# Mutating a nanobody against a barstar family protein

The target is a barstar family protein from Brevundimonas sp.

Target sequence: MPLRLEIESGKIDGLEDVHDLVAELPGLPIWFGRNLDALSELAYFVKEPLDIVLINSSALERRLGRRDYKALMSTLEDIRDSPNDDPNWQPVTLTLTPLRR

Starting nanobody, numbered sequentially along the chain: QVQLQESGGGLVQAGGSLRLSCAASGRTFSISTMGWYRQAPGKERELVATISRLGAKLYADSVRGRFTIARDNAKNTVYLQMNSLNPEDTAVYYCNALLWSPRRGTRTDYWGQGTQVTVSS

In silico complex, binder last:
């Protein structure tokens, strides 16, 4: 059953908060890495299709800083854009809602 | 160590609404991820919605746009607003508290006893 994860970008204080939220997804092992390299493999670890929704996404660059923001967004976009035929692979999509907070 | 008490279930006509509440006891509510799961007879328990300490919300797509999860940390209570109910939503609904501790290497779930939701056609 597909899942929708809604993240309030204005409440994120760094990549560690993103890694906390990812670690709580159902079915992820407790040893799942807390870094962007591990995040890039997310589609192999979730048990169902996942839509990640960044609410007020325009705030995220201010919250993370430009370097971390660009790295995170590149990682999420690469997951979105890299479907494959592995039976463990689940689609992970990214939705941005640049709503005023 | 965490006790959860659900309320708000009942019988409702298709198209109707219910609001479930889950009162938590214990001092870890504010740092836990709270959630609602459901189980229909003969089926496995399935995720409905969760809400993290940071307010991030996870929904099963089947309830997207119809159900809303919210938490009130001052009252140690999590809510599930269920709108546009249909018979497939009939199940026992369970409150869940997830304590995840990377320092201790533990992931601990606490469960309530459940509240029945029945949607008649």
């Amino acid at each position: 059953m597909p899942l929708r994860l809604e993240i309030e970008s204005g409440k994120i204080d760094g990549l560690e908060d993103v890694h906390d939220l990812v670690a709580e997804l159902p079915g992820l092992p407790i040893w799942f890495g807390r870094n962007l390299d591990a995040l890039s493999e997310l589609a192999y670890f979730v048990k169902e299709p996942l839509d990640i929704v960044l609410i007020n996404s325009s705030a995220l660059e201010r919250r993370l800083g430009r370097r971390d923001y660009k790295a995170l967004m590149s990682t999420l976009e690469d997951i979105r854009d890299s479907p494959n035929d592995d039976p463990n692979w689940q689609p992970v999509t990214l939705t941005l809602t640049p709503l005023r907070r | 160590q965490v006790q959860l008490q659900e309320s708000g279930g009942g019988l409702v006509q298709a198209g109707g609404s219910l609001r479930l509440s889950c009162a938590a006891s214990g001092r870890t509510f504010s740092i836990s991820t709270m959630g609602w799961y459901r189980q229909a007879p003969g089926k496995e328990r399935e995720l409905v919605a969760t809400i993290s300490r940071l307010g991030a919300k996870l929904y099963a797509d089947s309830v997207r746009g119809r159900f809303t999860i919210a938490r009130d940390n001052a009252k140690n209570t999590v809510y599930l607003q269920m709108n546009s109910l249909n018979p497939e939503d009939t199940a026992v609904y369970y409150c869940n508290a997830l304590l995840w501790s990377p320092r201790r290497g533990t992931r601990t779930d606490y469960w309530g006893q459940g509240t029945q939701v029945t949607v008649s056609s």

All structures and binding effects here are computed predictions, and none comes from an experiment.

1. With the binder mutations leucine 54 to isoleucine and leucine 58 to lysine, predicted binding comes out much weaker than for the template, the best design so far. The model cannot place this design reliably. In the template, both residues sit in CDR2: Leu54 rests against target Asp17, and Leu58 against target Leu3, Leu5, Leu25 and Pro26. Burying a charge in that hydrophobic patch is a plausible cause.

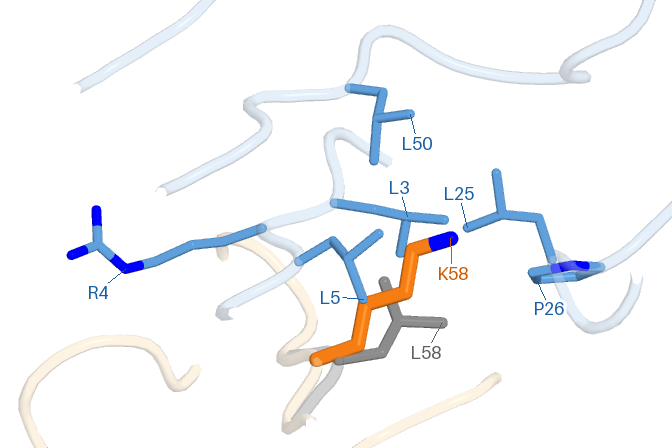
Leucine 58 to lysine, overlaid on the template pose near target Leu3, Leu5, Leu25 and Pro26, with the old side chain gray, the new one orange and target residues blue. Only one of the repeated predictions is pictured each time, with dashes for its possible hydrogen bonds; the description keeps to bonds found in a majority of the models.

2. For the design with leucine 54 to isoleucine and arginine 107 to tryptophan, predicted affinity is far lower than the template's. No dependable pose emerges. Arg107, in CDR3, only grazes target Ala23 and Glu24, so its contacts explain little, and either mutation could be responsible.

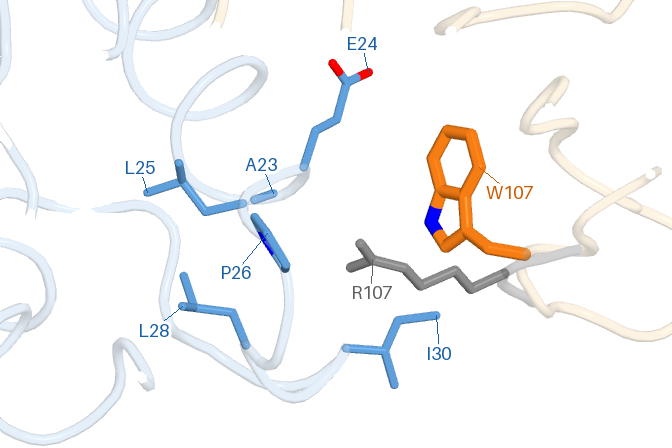
Arginine 107 to tryptophan, overlaid on the template pose near target Ala23 and Glu24.

3. Mutating tyrosine 59 to tryptophan and glycine 105 to leucine produces tighter predicted binding than the template. Trp59 keeps the backbone hydrogen bond to target Arg4 and the contact with target Glu6, and adds a hydrogen bond to Glu6. Leu105 gives CDR3 a hydrophobic side chain to lay against target Ile30, which glycine scarcely reached. Either could supply the gain. Elsewhere, binder Ser32 and Leu98 engage target Glu24 and binder Pro102 meets target Arg34, while binder Arg53 loses its salt bridge to target Asp20. This design becomes the template.

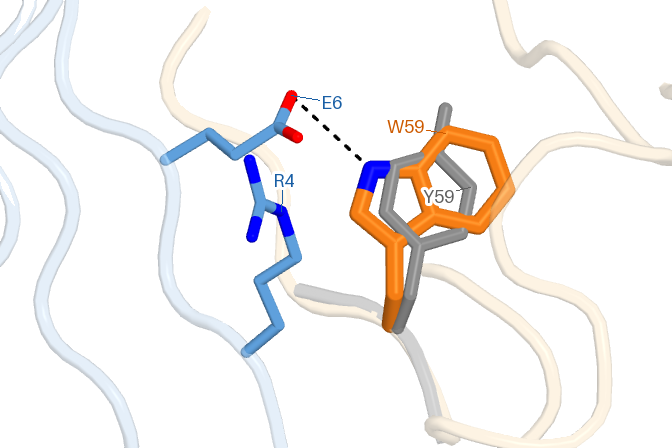
Tyrosine 59 to tryptophan, beside target Arg4 and Glu6.

4. With leucine 58 to isoleucine and leucine 98 to glycine, computed binding comes out much weaker than for the template. Ile58 stays in the hydrophobic patch but trades target Leu3 for Glu24. Gly98, in CDR3, has no side chain to cover Glu24, and binder Trp59 loses its hydrogen bond to target Glu6. A new salt bridge from binder Arg107 to target Glu24 apparently cannot compensate.

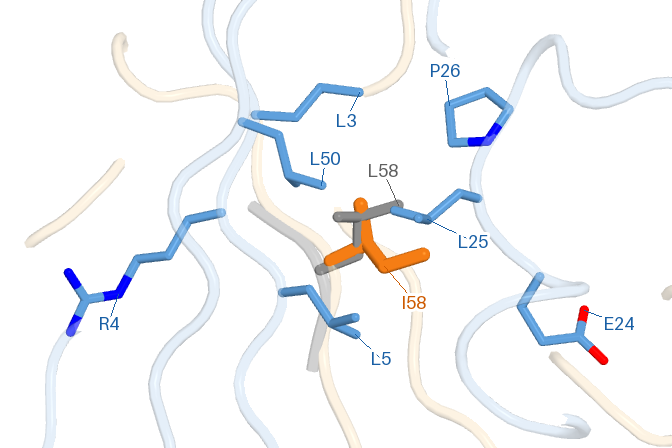
Leucine 58 to isoleucine, among target Leu3, Leu5, Glu24, Leu25 and Pro26.

5. For alanine 56 to proline with threonine 106 to isoleucine, modelled affinity is far below the template's. The docking is uncertain. Ala56 touches target Leu21, whereas Thr106 only brushes target Ile30. Proline restricts the backbone and might distort CDR2 just where it pairs with the target's strand.

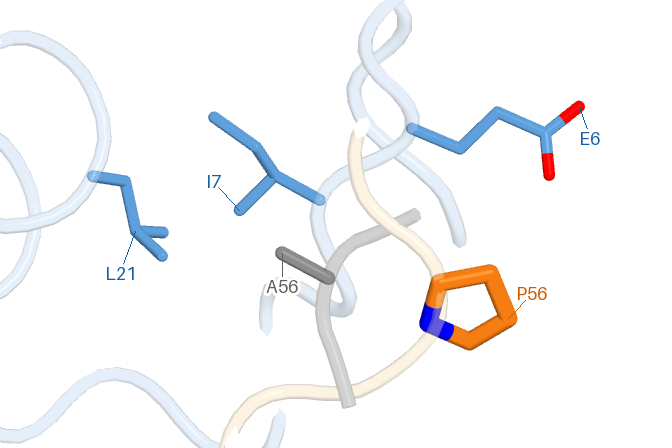
Alanine 56 to proline, overlaid on the template pose near target Glu6, Ile7 and Leu21.

6. Mutating tryptophan 100 to isoleucine and arginine 107 to isoleucine produces far looser predicted binding than the template, with no credible pose. In the template's CDR3, Trp100 spans target Ala23, Glu24 and Ile30, and Arg107 donates hydrogen bonds to the backbone of Ala23 and Glu24. Isoleucine offers neither the broad ring nor a side-chain donor, so both losses may matter.

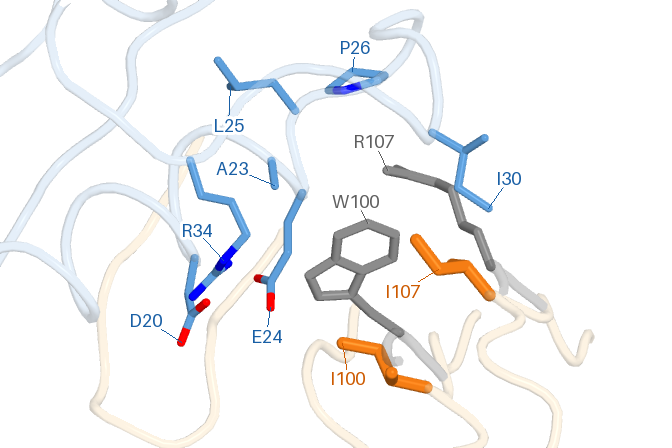
Tryptophan 100 to isoleucine and arginine 107 to isoleucine, overlaid on the template pose near target Ala23, Glu24 and Ile30.

7. With serine 52 to glycine and leucine 105 to lysine, predicted binding comes out much weaker than for the template. The model finds no convincing placement. Ser52 lies at the fringe of target Leu21 and Glu24, while Leu105 leans on target Ile30. Lysine may suit that nonpolar partner poorly, and glycine may loosen CDR2.

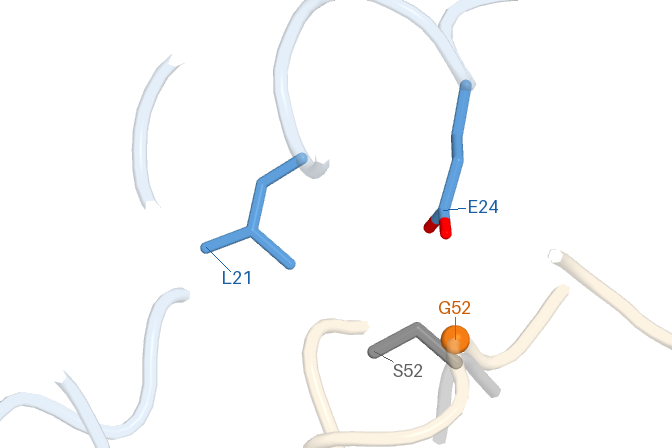
Serine 52 to glycine, near target Leu21 and Glu24.

8. For serine 32 to lysine with alanine 56 to isoleucine, computed affinity is far lower than the template's, and the pose is unreliable. Ser32, in CDR1, hydrogen-bonds to target Glu24; lysine complements that charge but may be too long. Isoleucine could also crowd target Leu21 where Ala56 fits.

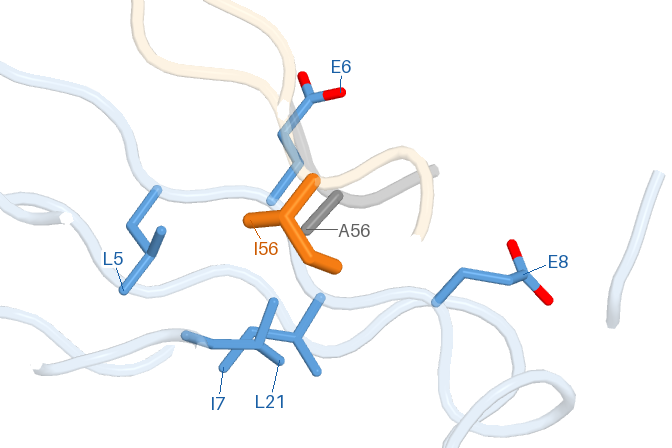
Alanine 56 to isoleucine, near target Leu5, Ile7 and Leu21.

9. Mutating lysine 57 to tyrosine and leucine 98 to asparagine produces much looser predicted binding than the template. Tyr57 preserves the backbone pairing with target Glu6 and also lies against that residue. Asn98, however, lets go of target Glu24, and hydrogen bonds to Glu24 from binder Ser32 and Arg107 vanish, as does the one from binder Trp59 to Glu6. These losses seem to outweigh the restored salt bridge from binder Arg53 to target Asp20.

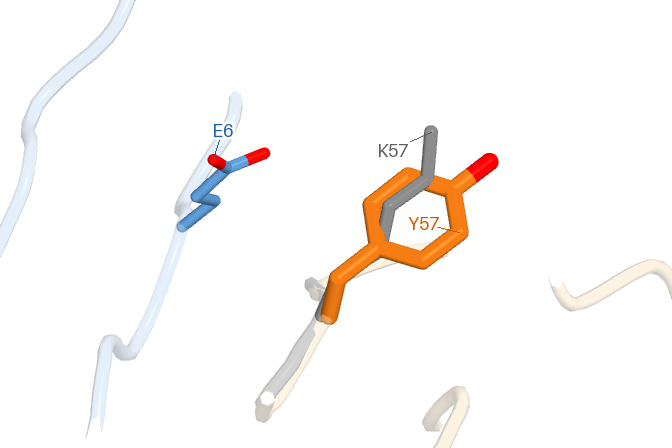
Lysine 57 to tyrosine, beside target Glu6.

10. With serine 52 to phenylalanine and leucine 54 to arginine, predicted binding comes out about equal to the template's. Phe52 reaches target Leu5, Leu21 and Glu24, and Arg54 forms salt bridges with target Asp13 and Asp17. Both look chemically suitable, but binder Thr33 loses its hydrogen bond to target Glu24 and binder Pro102 leaves target Arg34. Gains and losses may cancel, and the template stays.

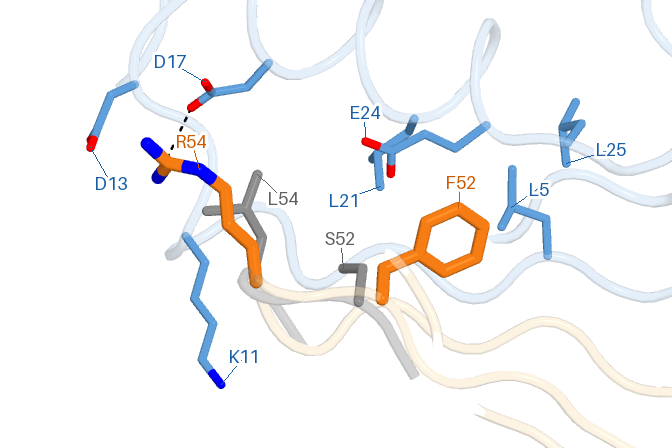
Serine 52 to phenylalanine and leucine 54 to arginine, near target Leu5, Asp13, Asp17, Leu21 and Glu24.

11. For lysine 57 to glutamate with arginine 107 to methionine, modelled affinity is far lower than the template's. No trustworthy complex forms. Glu57 would put a negative charge next to target Glu6, and Met107 cannot reproduce arginine's hydrogen bonds to the backbone of target Ala23 and Glu24. Either could be costly.

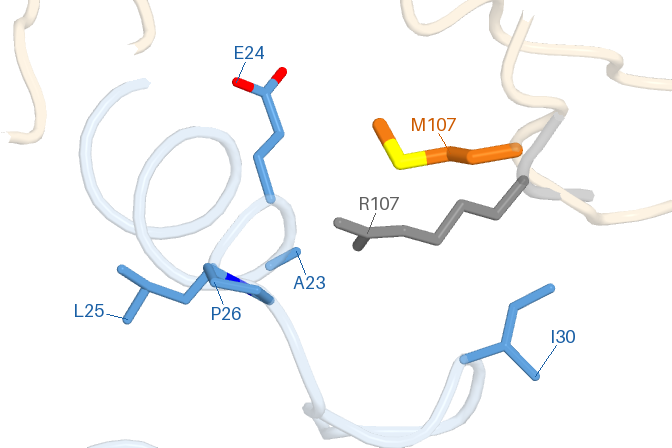
Arginine 107 to methionine, overlaid on the template pose near target Ala23 and Glu24.

12. Mutating lysine 57 to leucine and aspartate 109 to glutamate produces predicted binding roughly equivalent to the template's. Leu57 retains the backbone bond to target Glu6, suggesting that lysine's charge is dispensable, although binder Trp59 loses its bond to Glu6. Position 109 in CDR3 makes no lasting target contact in either form. The template is unchanged.

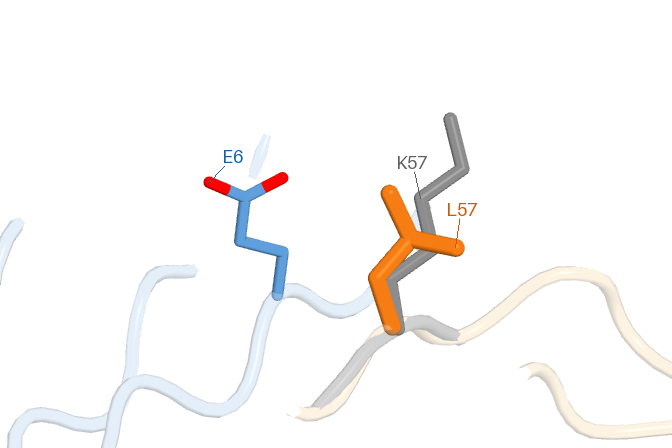
Lysine 57 to leucine, beside target Glu6.

13. With serine 32 to arginine and leucine 98 to asparagine, computed binding comes out much weaker than for the template. Arg32 exchanges serine's bond to target Glu24 for a salt bridge with target Asp20, but approaches the positive target Arg34. Asn98 hydrogen-bonds to Glu24 this time. Meanwhile binder Leu58 slips off target Leu3 and Pro26, and binder Trp100 off target Ala23, so the new polar contacts may come at the expense of hydrophobic fit.

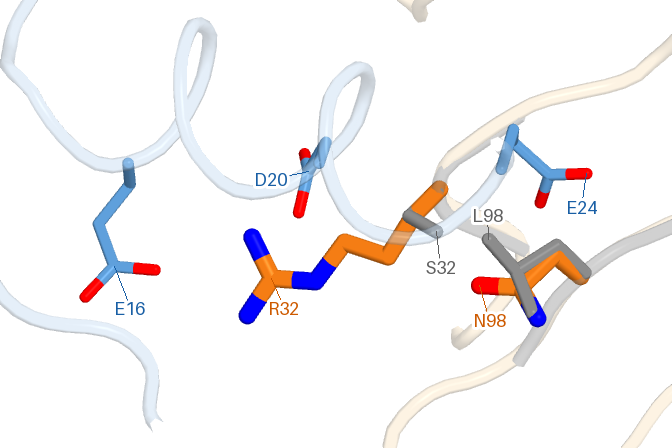
Serine 32 to arginine and leucine 98 to asparagine, with the old binder overlaid on the new pose near target Glu16, Asp20 and Glu24.

14. For proline 102 to glutamine with arginine 107 to phenylalanine, predicted affinity is far below the template's, and the placement is doubtful. Pro102 rests on target Arg34 and may stiffen CDR3. Phenylalanine cannot replace the hydrogen bonds from Arg107 to the backbone of target Ala23 and Glu24.

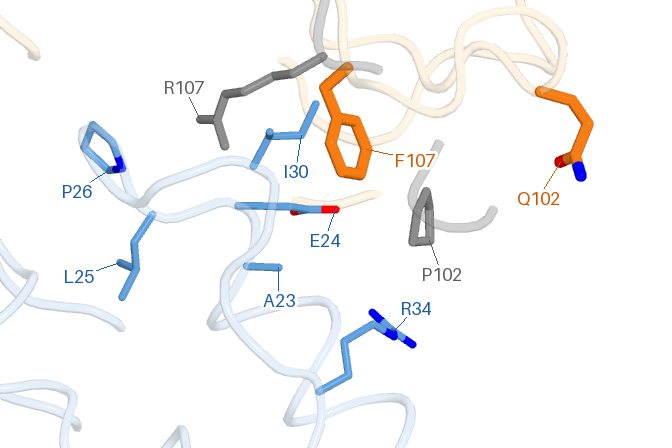
Proline 102 to glutamine and arginine 107 to phenylalanine, overlaid on the template pose near target Ala23, Glu24 and Arg34.

15. Mutating serine 32 to threonine and glycine 55 to threonine produces about the same predicted binding as the template. Thr32 loses serine's hydrogen bond and only skims target Glu24, so that bond seems expendable. Thr55 stays at the edge of the interface, near target Glu8 and Lys11. Neither mutation is carried forward.

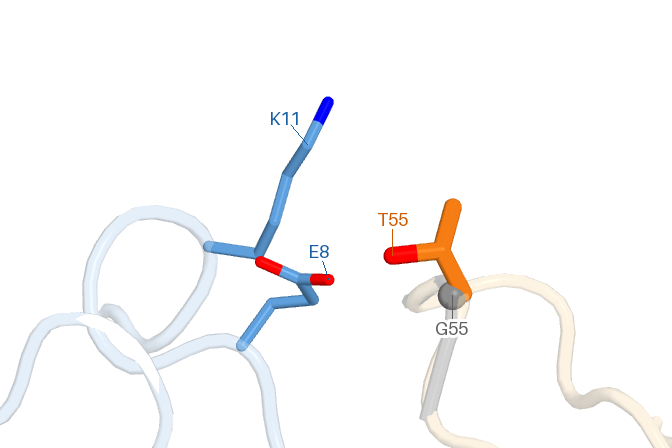
Glycine 55 to threonine, near target Glu8 and Lys11.

16. With arginine 53 to isoleucine and leucine 58 to glycine, modelled binding comes out much weaker than for the template. The design does not dock convincingly. Arg53 has no persistent target contact in the template, which makes Gly58 the likelier cause: it would leave the patch of target Leu3, Leu5, Leu25 and Pro26 unfilled.

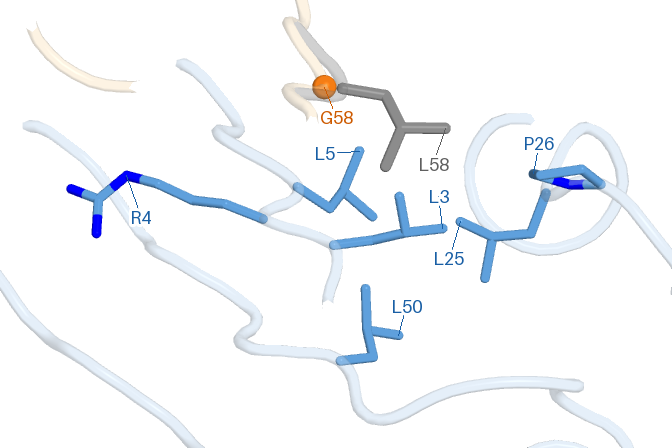
Leucine 58 to glycine, overlaid on the template pose near target Leu3, Leu5, Leu25 and Pro26.

17. For leucine 58 to phenylalanine with tryptophan 100 to phenylalanine, predicted affinity is far lower than the template's, again without a reliable pose. Both positions stay hydrophobic, so shape may be the issue. Phe58 could be too bulky for the patch around target Leu5, and Phe100 too small to span target Ala23, Glu24 and Ile30.

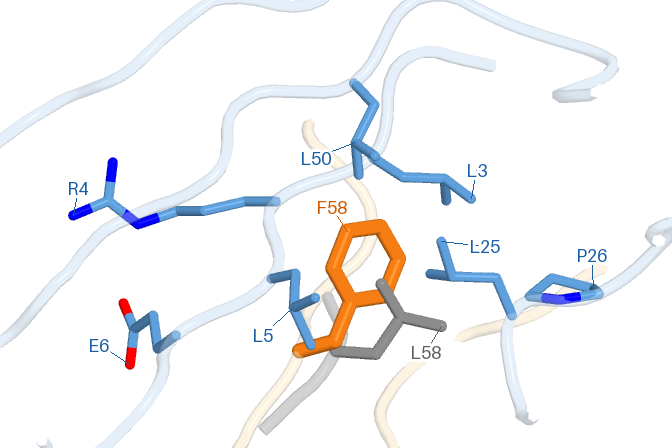
Leucine 58 to phenylalanine, overlaid on the template pose near target Leu3, Leu5, Leu25 and Pro26.

18. Mutating leucine 54 to isoleucine and arginine 107 to lysine produces tighter predicted binding than the template. Ile54 keeps target Asp17 and adds a hydrophobic contact with target Leu21. Lys107 still bonds to the backbone of target Ala23, switches from Glu24 to the backbone of Leu28, and lies against Ile30. Binder Ser32 and Thr33 lose their hydrogen bonds to target Glu24. The credit cannot be divided, but Ile54 is tolerated here, casting suspicion on its partners in designs 1 and 2. This design becomes the template.

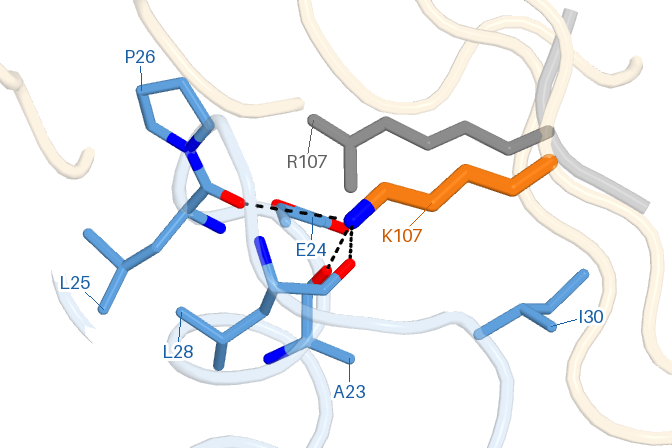
Arginine 107 to lysine, near target Ala23, Glu24, Leu28 and Ile30.

19. With lysine 57 to valine and lysine 107 to methionine, predicted binding comes out much weaker than for the template, and the pose is uncertain. Methionine resembles lysine in length but lacks the amino group that bonds to the backbone of target Ala23 and Leu28. That is the likelier cause, since position 57 pairs with target Glu6 through its backbone and has accepted leucine, though valine may contribute.

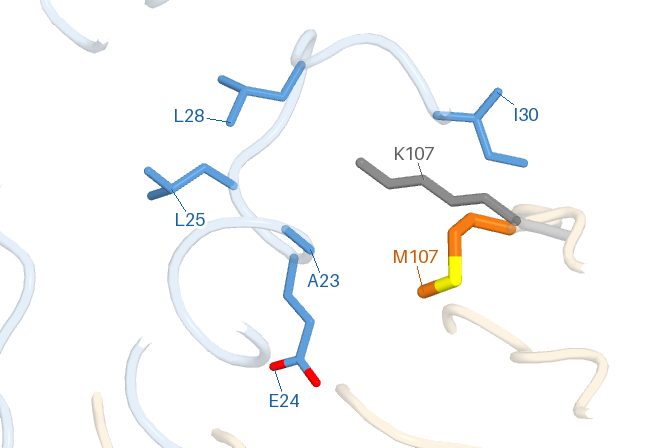
Lysine 107 to methionine, overlaid on the template pose near target Ala23, Leu28 and Ile30.

Design 18 is the best overall, with far stronger predicted binding than the starting nanobody and a confidently modelled interface. It carries leucine 54 to isoleucine, tyrosine 59 to tryptophan, glycine 105 to leucine and arginine 107 to lysine.

Final sequence: QVQLQESGGGLVQAGGSLRLSCAASGRTFSISTMGWYRQAPGKERELVATISRIGAKLWADSVRGRFTIARDNAKNTVYLQMNSLNPEDTAVYYCNALLWSPRRLTKTDYWGQGTQVTVSS

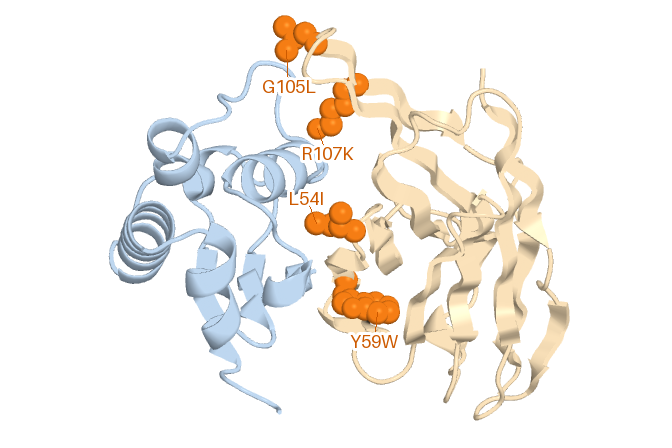
The final complex, with the target pale blue, the binder pale orange and the side chains that differ from the start as orange spheres.

Because every design changes two residues, preferences at single positions remain inferences. The predictions favor a binder that pairs its backbone at positions 57, 59 and 61 with target Glu6, Arg4 and Pro2, with tryptophan at 59 lying against Glu6. Along this stretch they favor leucine at 58 in the patch of target Leu3, Leu5, Leu25 and Pro26, a small alanine at 56, and isoleucine at 54 against target Asp17 and Leu21.

In CDR3, they favor Leu98 over target Glu24, Trp100 on target Ala23, Pro102 by target Arg34 and Leu105 on target Ile30. Position 107 appears to need a positive hydrogen-bond donor for the target's backbone carbonyls, with lysine in the best design.

The predictions argue against nonpolar residues at 107, charge or altered shape at 58, proline or bulk at 56, and smaller side chains at 98 and 100. Extra salt bridges to the target's acidic helix accompany no predicted gain, so preserving the hydrophobic fit and backbone hydrogen bonds appears to matter more.